The target is MazF from Actinomycetes, an mRNA interferase, meaning an enzyme that cuts messenger RNA. The sequence used may be just one domain of it.

Target sequence: MSRWLKPWEVWWLDFDPTAGHEQRGHRPALVVSSPFHLALTGGALVSVLPLTSRERPGWLHRVRIDIPGHRAGWAITEQIRTVSAARLTGRTPIHRLTPEQVAEVRSVLRQMIDL

The binder is an antibody Fv, starting from: VH: QVQLVQSGAEVKKPGSSVKVSCKASGGTLSNHFISWVRQAPGQGLEWMGWIVARYGIANYAQKFQGRVIITADESSNTAYMELNSLKSEDTAVYYCAKNGFTVTDYGLSYDGEGFAIWGQGTMVTVSS VL: DIVLTQTPLSLPVSLGDQASISCRSSQSPLDFFGDDDLHWYLQKPGQSPKLLIYKVSNRFSGVPDRFSGSGSGTDFTLKISRVEAEDLGVYFCSQLGLAFRTTFGAGTKLELK

Predicted starting complex, target first:
């Protein structure tokens, strides 16, 4: 059965390097890689925005993402990271953004990156 | 039921070039990765590179970088491998093969099957 | 790139024998989902390679159940429980690798004694 890695999916991600004594952390992250980027790197790298559960009223660059069955998260658009896809945990994503959610994240992310 | 059909055998002189075609039927090449693999007589398999036609992205094994050009033509549903500056040690059967990755507007997929579909092979002989 | 080392390079058998072929990798051949991306092919004389086993232990469609694969980490094995004449040929292990940088083992020739 084919498994998919799709843009605009929220996955659990292991942000901590596994060097024994380093602190570990699993945090939700939003995949923002395009299909082109996924093809170019053969699925080895993925660009993500971390999600936080901490609301910061007035921080217009933090985009609220409602995830069914979970507390709300905010995409941290100023903290885009490109990481090894091996850091994505589990076999399925937590959520895939709706078209409305995608449009909002795109709008804000464009302001973070000169596009 | 994708099938890959390659162009026929070729005899070439040292210093010349060869271009082998790989035509897909039963499905489109556009979303798939096509690799080229060669096998010298009595030898093992050697990966040369791949292409994804949708984006025109190609990747080459270091050994062939600078001598090989892999292209695709979506309108004819055909991938091509061109090897330049031929030497006698380039005498081999050249295969195209489809790996299990698919890329679409929805993302990147992998079926886990490695190379499930191979062309029939094209013998290229480099000699006088 | 990941180096795959096959042993033995030649495996003489009698029909009906069990056969076992080893493939060792220089590092774990993981795909981006964390699964071992190690495959086995059979190439009969004059033919293209044909996929037998994908992702270590999964038989490809139409492959007889006398073929089985196993292993983990860097050590992988292909077994044929009872060799038949149509099983003769050269067996290759392969990994697709990250960024699709594929490598192959050198091959194991399964041949009659």
């Amino acid at each position: 059965m084919s498994r998919w890695l799709k843009p605009w999916e929220v996955w659990w991600l292991d942000f901590d390097p596994t060097a024994g004594h380093e602190q570990r952390g699993h945090r939700p992250a939003l995949v923002v890689s395009s299909p082109f980027h996924l093809a170019l790197t053969g699925g080895a790298l993925v660009s993500v925005l971390p999600l936080t559960s901490r609301e910061r009223p007035g921080w217009l660059h933090r985009v609220r993402i409602d995830i069914p069955g979970h507390r709300a998260g905010w995409a941290i658009t100023e903290q885009i990271r490109t990481v090894s896809a091996a850091r994505l945990t589990g076999r399925t994503p937590i959520h895939r953004l709706t078209p409305e959610q995608v449009a909002e994240v795109r709008s804000v992310l464009r302001q973070m990156i000169d596009l | 039921q994708v099938q890959l059909v390659q162009s026929g055998a070729e005899v070439k002189k040292p210093g010349s070039s060869v271009k082998v075609s790989c035509k897909a039927s039963g499905g489109t090449l556009s979303n798939h990765f096509i690799s080229w693999v060669r096998q010298a007589p009595g030898q093992g398999l050697e990966w040369m590179g791949w292409i994804v036609a949708r984006y025109g992205i190609a990747n080459y094994a270091q050994k062939f970088q600078g001598r090989v050009i892999i292209t695709a033509d979506e309108s004819s549903n055909t991938a091509y491998m061109e090897l330049n500056s031929l030497k006698s040690e380039d005498t081999a059967v050249y295969y195209c093969a489809k790996n299990g990755f698919t890329v679409t507007d929805y993302g990147l997929s992998y079926d886990g099957e490695g190379f499930a579909i191979w062309g029939q092979g094209t013998m290229v002989t480099v000699s006088s | 790139d990941i180096v795959l080392t096959q042993t033995p390079l030649s495996l003489p058998v009698s029909l009906g024998d069990q056969a076992s072929i080893s493939c060792r990798s220089s590092q774990s051949p993981l795909d981006f989902f964390g699964d071992d991306d190690l495959h086995w092919y059979l190439q009969k004389p004059g033919q293209s390679p044909k996929l037998l086993i994908y992702k270590v232990s999964n038989r490809f469609s139409g492959v007889p159940d006398r073929f089985s694969g196993s292993g983990s980490g860097t050590d992988f094995t292909l077994k044929i429980s009872r060799v038949e004449a149509e099983d003769l040929g050269v067996y290759f292990c392969s990994q697709l690798g990250l960024a699709f940088r594929t490598t192959f083992g050198a091959g194991t020739k399964l041949e009659l004694k």

The site spans the target's N-terminal stretch from Met1 to Trp11, a helix and loop from Pro35 to Ala44, and nearby Ala85, Leu88, Arg91 and Arg96. Binder residues carry H: for the heavy chain or L: for the light, while target residues have no prefix. Numbering is sequential along each chain.

All structures and outcomes here come from computed predictions, and none is measured. Each design makes one substitution in the working design, the best so far. Initially that is the starting Fv, which cannot be placed reliably on the target.

The L:F32N design is predicted to bind better than the starting Fv: agree or disagree? Disagree; it is predicted to bind worse. This CDR-L1 substitution trades an aromatic ring for a small polar amide. Neither design has a dependable pose, so contacts cannot explain the difference.

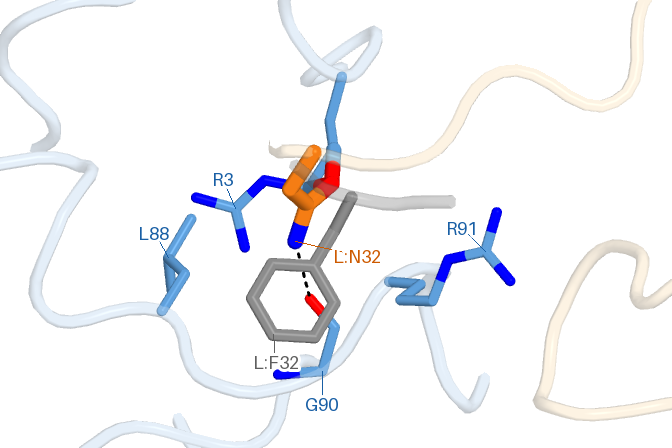
L:F32N near Arg3, Leu88 and Arg91, with the old binder laid onto the new pose, the old side chain gray, the new orange and target residues blue. In every panel, a dashed line is a polar contact in that particular model; only those that persist from model to model count as bonds in the text.

Does H:Y110F do anything to predicted binding? Yes, it strengthens it. With the hydroxyl removed from this CDR-H3 ring, a credible pose appears. H:Phe110 lies against Arg3 and hydrogen bonds with it, including backbone to backbone. A purely nonpolar ring may settle here more easily. This becomes the working design.

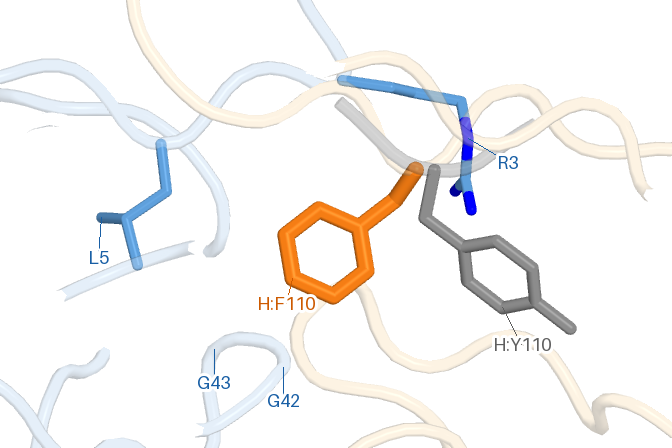
H:Y110F with Arg3, Leu5, Gly42 and Gly43.

Does H:F110W reduce predicted affinity? Yes, sharply. H:Phe110 holds Arg3, but with tryptophan the binder can no longer be placed with confidence. The indole has a different shape and a polar NH, so being aromatic is apparently not enough.

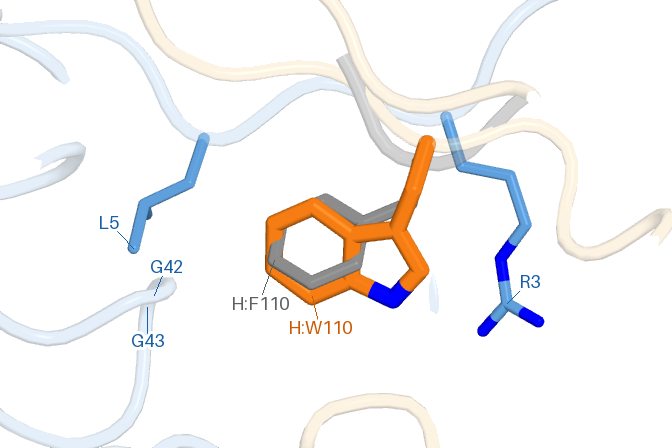
H:F110W with Arg3, Leu5, Gly42 and Gly43.

Is L:F32Y a help, a hindrance or neither for modelled binding? A major hindrance. In the working design, L:Phe32 nestles among Leu5, Trp11, Ala85 and Leu88. With tyrosine the pose becomes uncertain, perhaps because this hydrophobic patch accommodates a hydroxyl poorly.

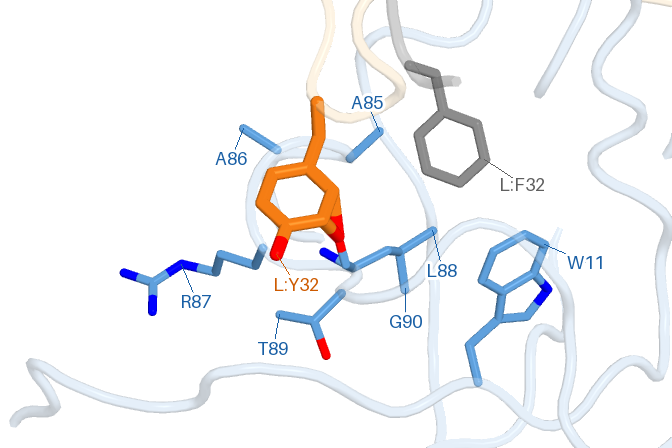
L:F32Y with Trp11, Ala85 and Leu88.

The H:S109N design should outperform the working design: agree or disagree? Agree; it is predicted to bind far better. Serine at this CDR-H3 position rests against Trp4. Asparagine keeps that contact and adds a hydrogen bond to Ser2, as does nearby H:Asp111. The longer amide probably reaches a partner that serine cannot. The working design now carries H:Y110F and H:S109N.

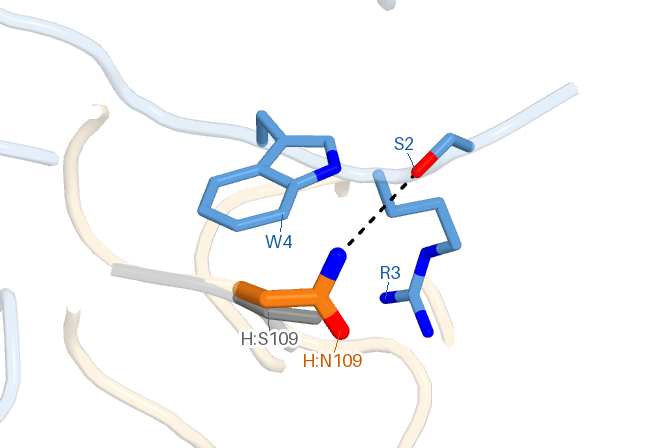
H:S109N with Ser2, Arg3 and Trp4.

Does the reversion H:F110Y change predicted binding at all? Yes, it weakens it greatly. Tyrosine keeps only the backbone-to-backbone bond among the Arg3 contacts. H:Asp111 also loses its hydrogen bonds to Ser2 and the Arg3 backbone, and L:Phe32 leaves Trp11. One hydroxyl seems enough to unsettle the neighbouring contacts.

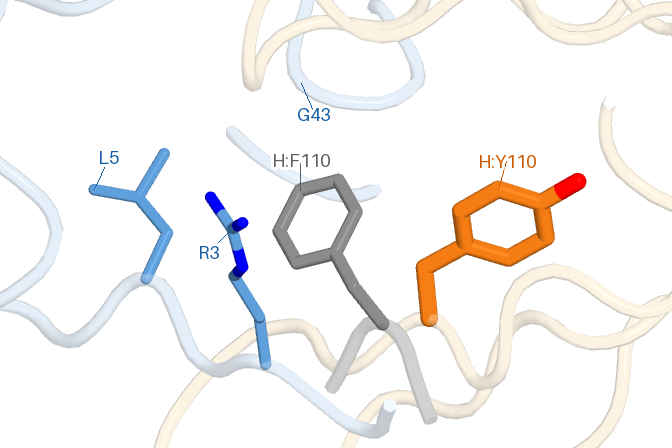
H:F110Y with Arg3, Leu5 and Gly43.

Does H:V103L lower the expected affinity? Yes, by a wide margin. H:Val103 in CDR-H3 fits against Pro35 and Ala39 on the target helix, whereas leucine touches only Ala39. H:Phe33 loses Ala39 too, though H:Tyr106 gains contact with Arg96. The compact valine probably suits a space too tight for a longer side chain.

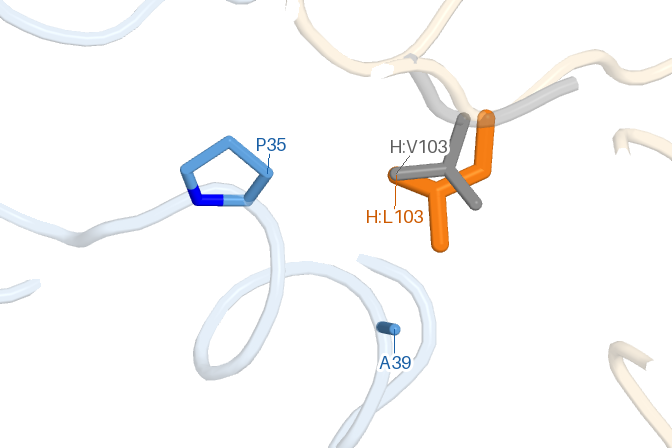
H:V103L with Pro35 and Ala39.

What is your verdict on H:N109F: help, hindrance or neither? A large hindrance to predicted binding. The ring spreads over Ser2, Arg3 and Trp4, and L:Phe33 gains Trp11. However, the asparagine's hydrogen bond to Ser2 goes, along with H:Asp111's bonds to Ser2 and Arg3 and H:Phe110's packing against Arg3. Extra surface contact seems a poor substitute for this polar network.

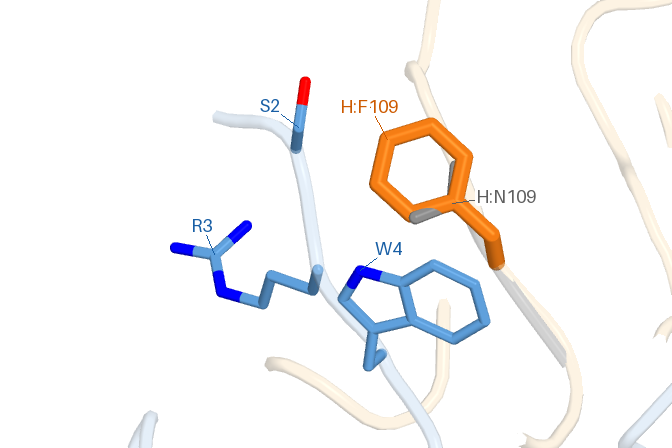
H:N109F with Ser2, Arg3 and Trp4.

H:N59P makes a better binder in the model: agree or disagree? Disagree; predicted binding is worse. Both residues merely graze Leu40 from CDR-H2, but their surroundings shift. H:Tyr55 loses Pro35 and Ala39, and H:Ile57 loses Leu40, while H:Trp50 picks up Leu40 and H:Leu108 gains Ala39 and Gly42. Proline's constrained backbone may alter how the loop meets the helix.

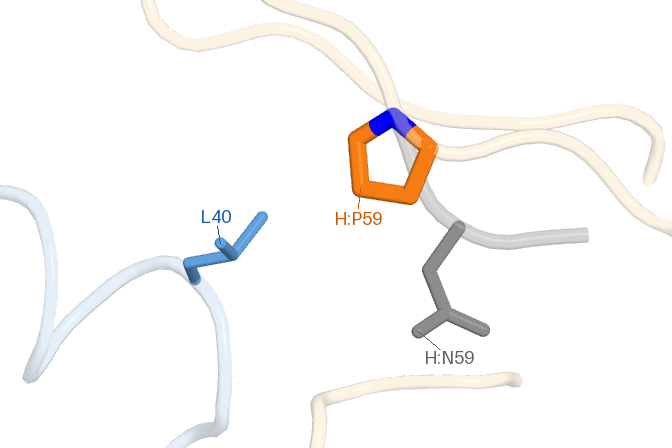
H:N59P with Leu40.

Does L:F32W have any effect on computed binding? Yes, it weakens it. Tryptophan retains Leu5 and Ala85 but gives up Trp11 and Leu88, and new CDR-H3 contacts with Arg96, Gly42 and Gly43 do not compensate. With asparagine and tyrosine also faring worse, the patch appears to suit phenylalanine's shape and lack of polar groups.

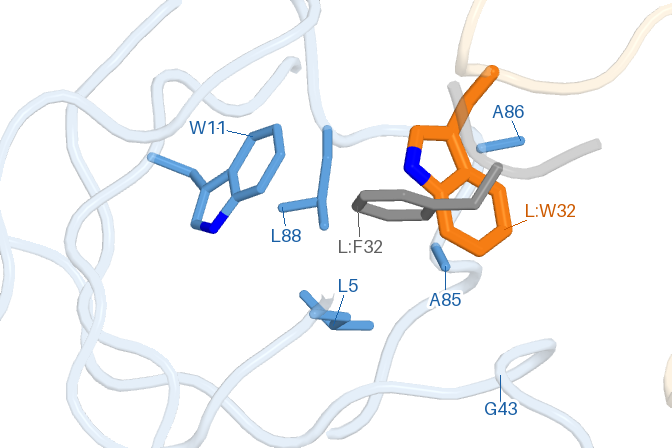
L:F32W with Leu5, Trp11, Ala85 and Leu88.

Does H:Y55V cost the binder predicted affinity? Yes, a great deal. H:Tyr55 in CDR-H2 covers Pro35, Phe36 and Ala39, while valine reaches only Phe36. Although H:Leu108 gains Gly42 and L:Ala99 gains Thr41, this face of the helix seems to need a broad side chain.

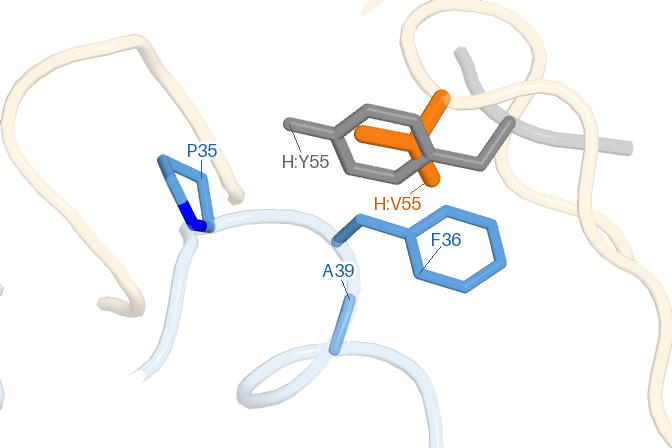
H:Y55V with Pro35, Phe36 and Ala39.

Would you call H:L108V a help, a hindrance or neither? A severe hindrance, the model predicts. Both residues at this CDR-H3 position form a backbone hydrogen bond with Leu5 and lean on Leu38, and H:Phe110 even gains contact with Leu5. The contacts do not account for the drop.

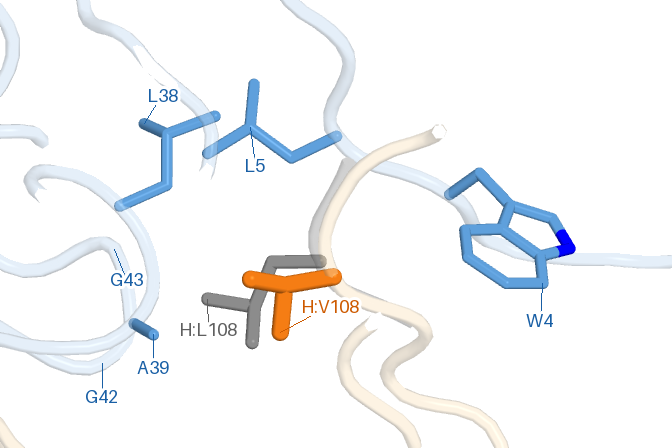
H:L108V with Leu5 and Leu38.

L:D31K improves predicted binding: agree or disagree? Disagree; it makes it far worse. L:Asp31 in CDR-L1 forms a salt bridge with Arg3, whereas lysine only brushes Ala86. H:Phe110 also stops packing against Arg3, though L:Ala99 gains Thr41. Reversing the charge removes an attraction and probably adds repulsion from the arginine.

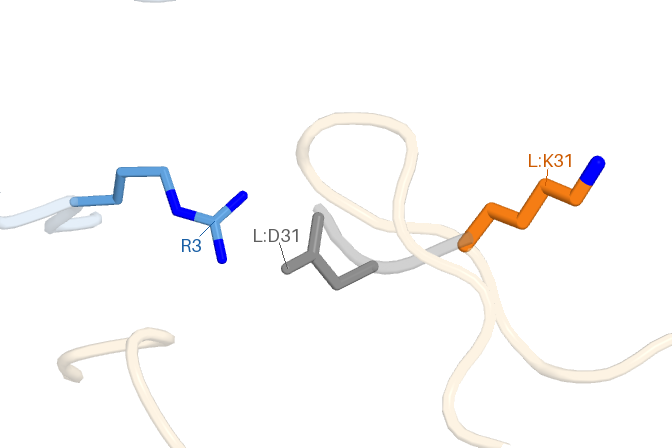
L:D31K with Arg3.

Does L:F33I matter to modelled binding? Yes, it weakens it substantially. L:Phe33 in CDR-L1 sits against Arg3, Trp4 and Arg91, and its backbone hydrogen bonds to Arg91. With isoleucine, no trustworthy pose remains. A flat ring likely suits these arginine and tryptophan neighbours better than a branched chain does.

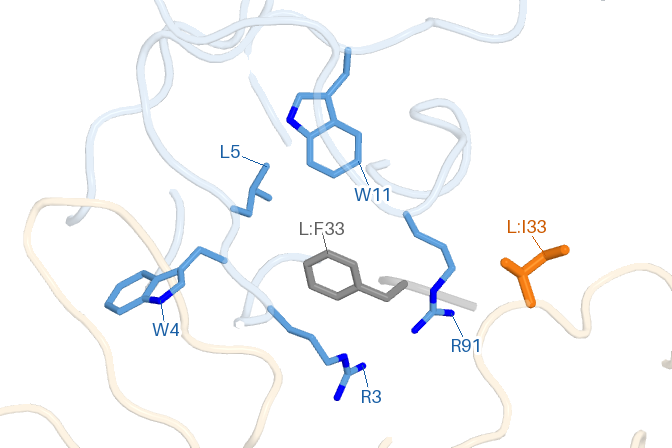
L:F33I with Arg3, Trp4 and Arg91, the variant laid onto the earlier design's pose.

Does H:F110H reduce the computed affinity? Yes, steeply. Phenylalanine's hold on Arg3 gives way to an uncertain pose. Histidine, tyrosine and tryptophan differ in size, but all bring polar atoms to the ring, which suggests that this position prefers a wholly nonpolar one.

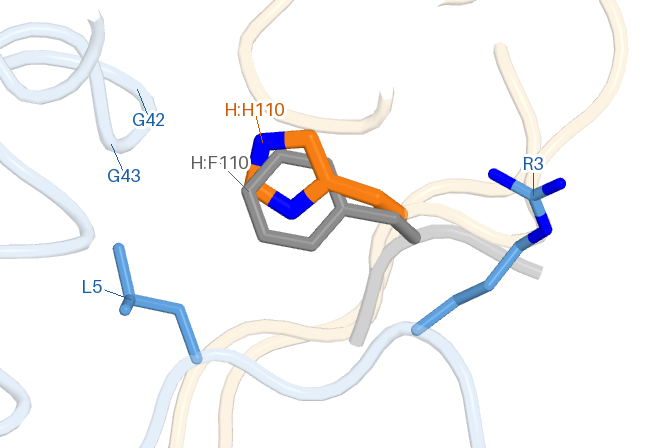
H:F110H with Arg3, Leu5, Gly42 and Gly43.

How do you judge H:Y106E: help, hindrance or neither? A help to predicted binding. H:Tyr106 in CDR-H3 touches Trp4. Glutamate preserves that contact and adds salt bridges with Lys6 and Arg96. Pairing with two positive charges appears to outweigh the accompanying loss of H:Phe110's packing against Arg3. This becomes the working design.

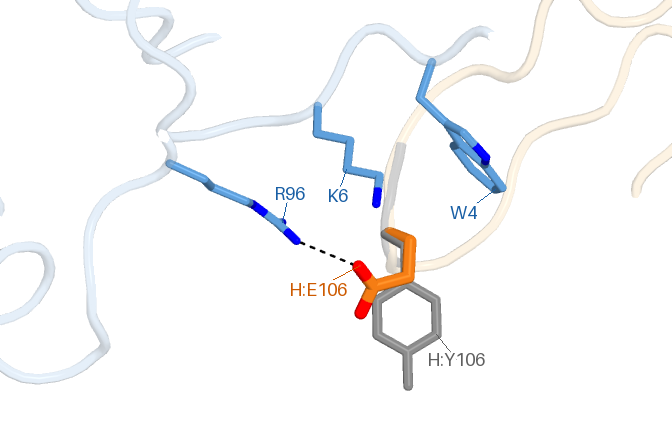
H:Y106E with Trp4, Lys6 and Arg96.

The best design overall combines H:Y110F, H:S109N and H:Y106E, all in CDR-H3. It has a confidently modelled interface and is predicted to bind far better than the starting Fv.

Final sequence: VH: QVQLVQSGAEVKKPGSSVKVSCKASGGTLSNHFISWVRQAPGQGLEWMGWIVARYGIANYAQKFQGRVIITADESSNTAYMELNSLKSEDTAVYYCAKNGFTVTDEGLNFDGEGFAIWGQGTMVTVSS VL: DIVLTQTPLSLPVSLGDQASISCRSSQSPLDFFGDDDLHWYLQKPGQSPKLLIYKVSNRFSGVPDRFSGSGSGTDFTLKISRVEAEDLGVYFCSQLGLAFRTTFGAGTKLELK

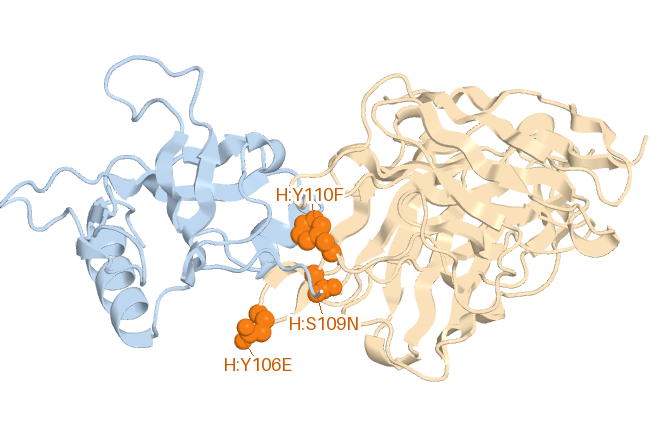
The whole final complex, with the target pale blue, the binder pale orange and side chains that differ from the start as orange spheres.

For this target, the predictions favor a CDR-H3 that hydrogen bonds along the N-terminal stretch. H:Leu108 and H:Phe110 pair backbones with Leu5 and Arg3, while H:Asn109 and H:Asp111 bond to Ser2 and the Arg3 backbone. Position H:109 does best with an amide, and H:110 with a nonpolar ring.

They also favor acidic side chains facing the target's basic residues: H:Glu106 for Lys6 and Arg96, and L:Asp31 for Arg3. L:Asp35 bridges to Arg3 as well, while L:Lys55 puts a like charge near it, but neither position is tested.

Elsewhere, the predictions favor closely matched shapes. L:Phe32 suits the patch around Trp11, Ala85 and Leu88, and L:Phe33 suits Arg3 and Trp4. The helix takes a broad H:Tyr55 and a compact H:Val103, supported by H:Phe33 and H:Ile57. They argue against polar groups on the rings at H:110 and L:32, a positive charge at L:31, proline at H:59, extra bulk at H:103 or H:109, and smaller branched residues at H:55, H:108 or L:33.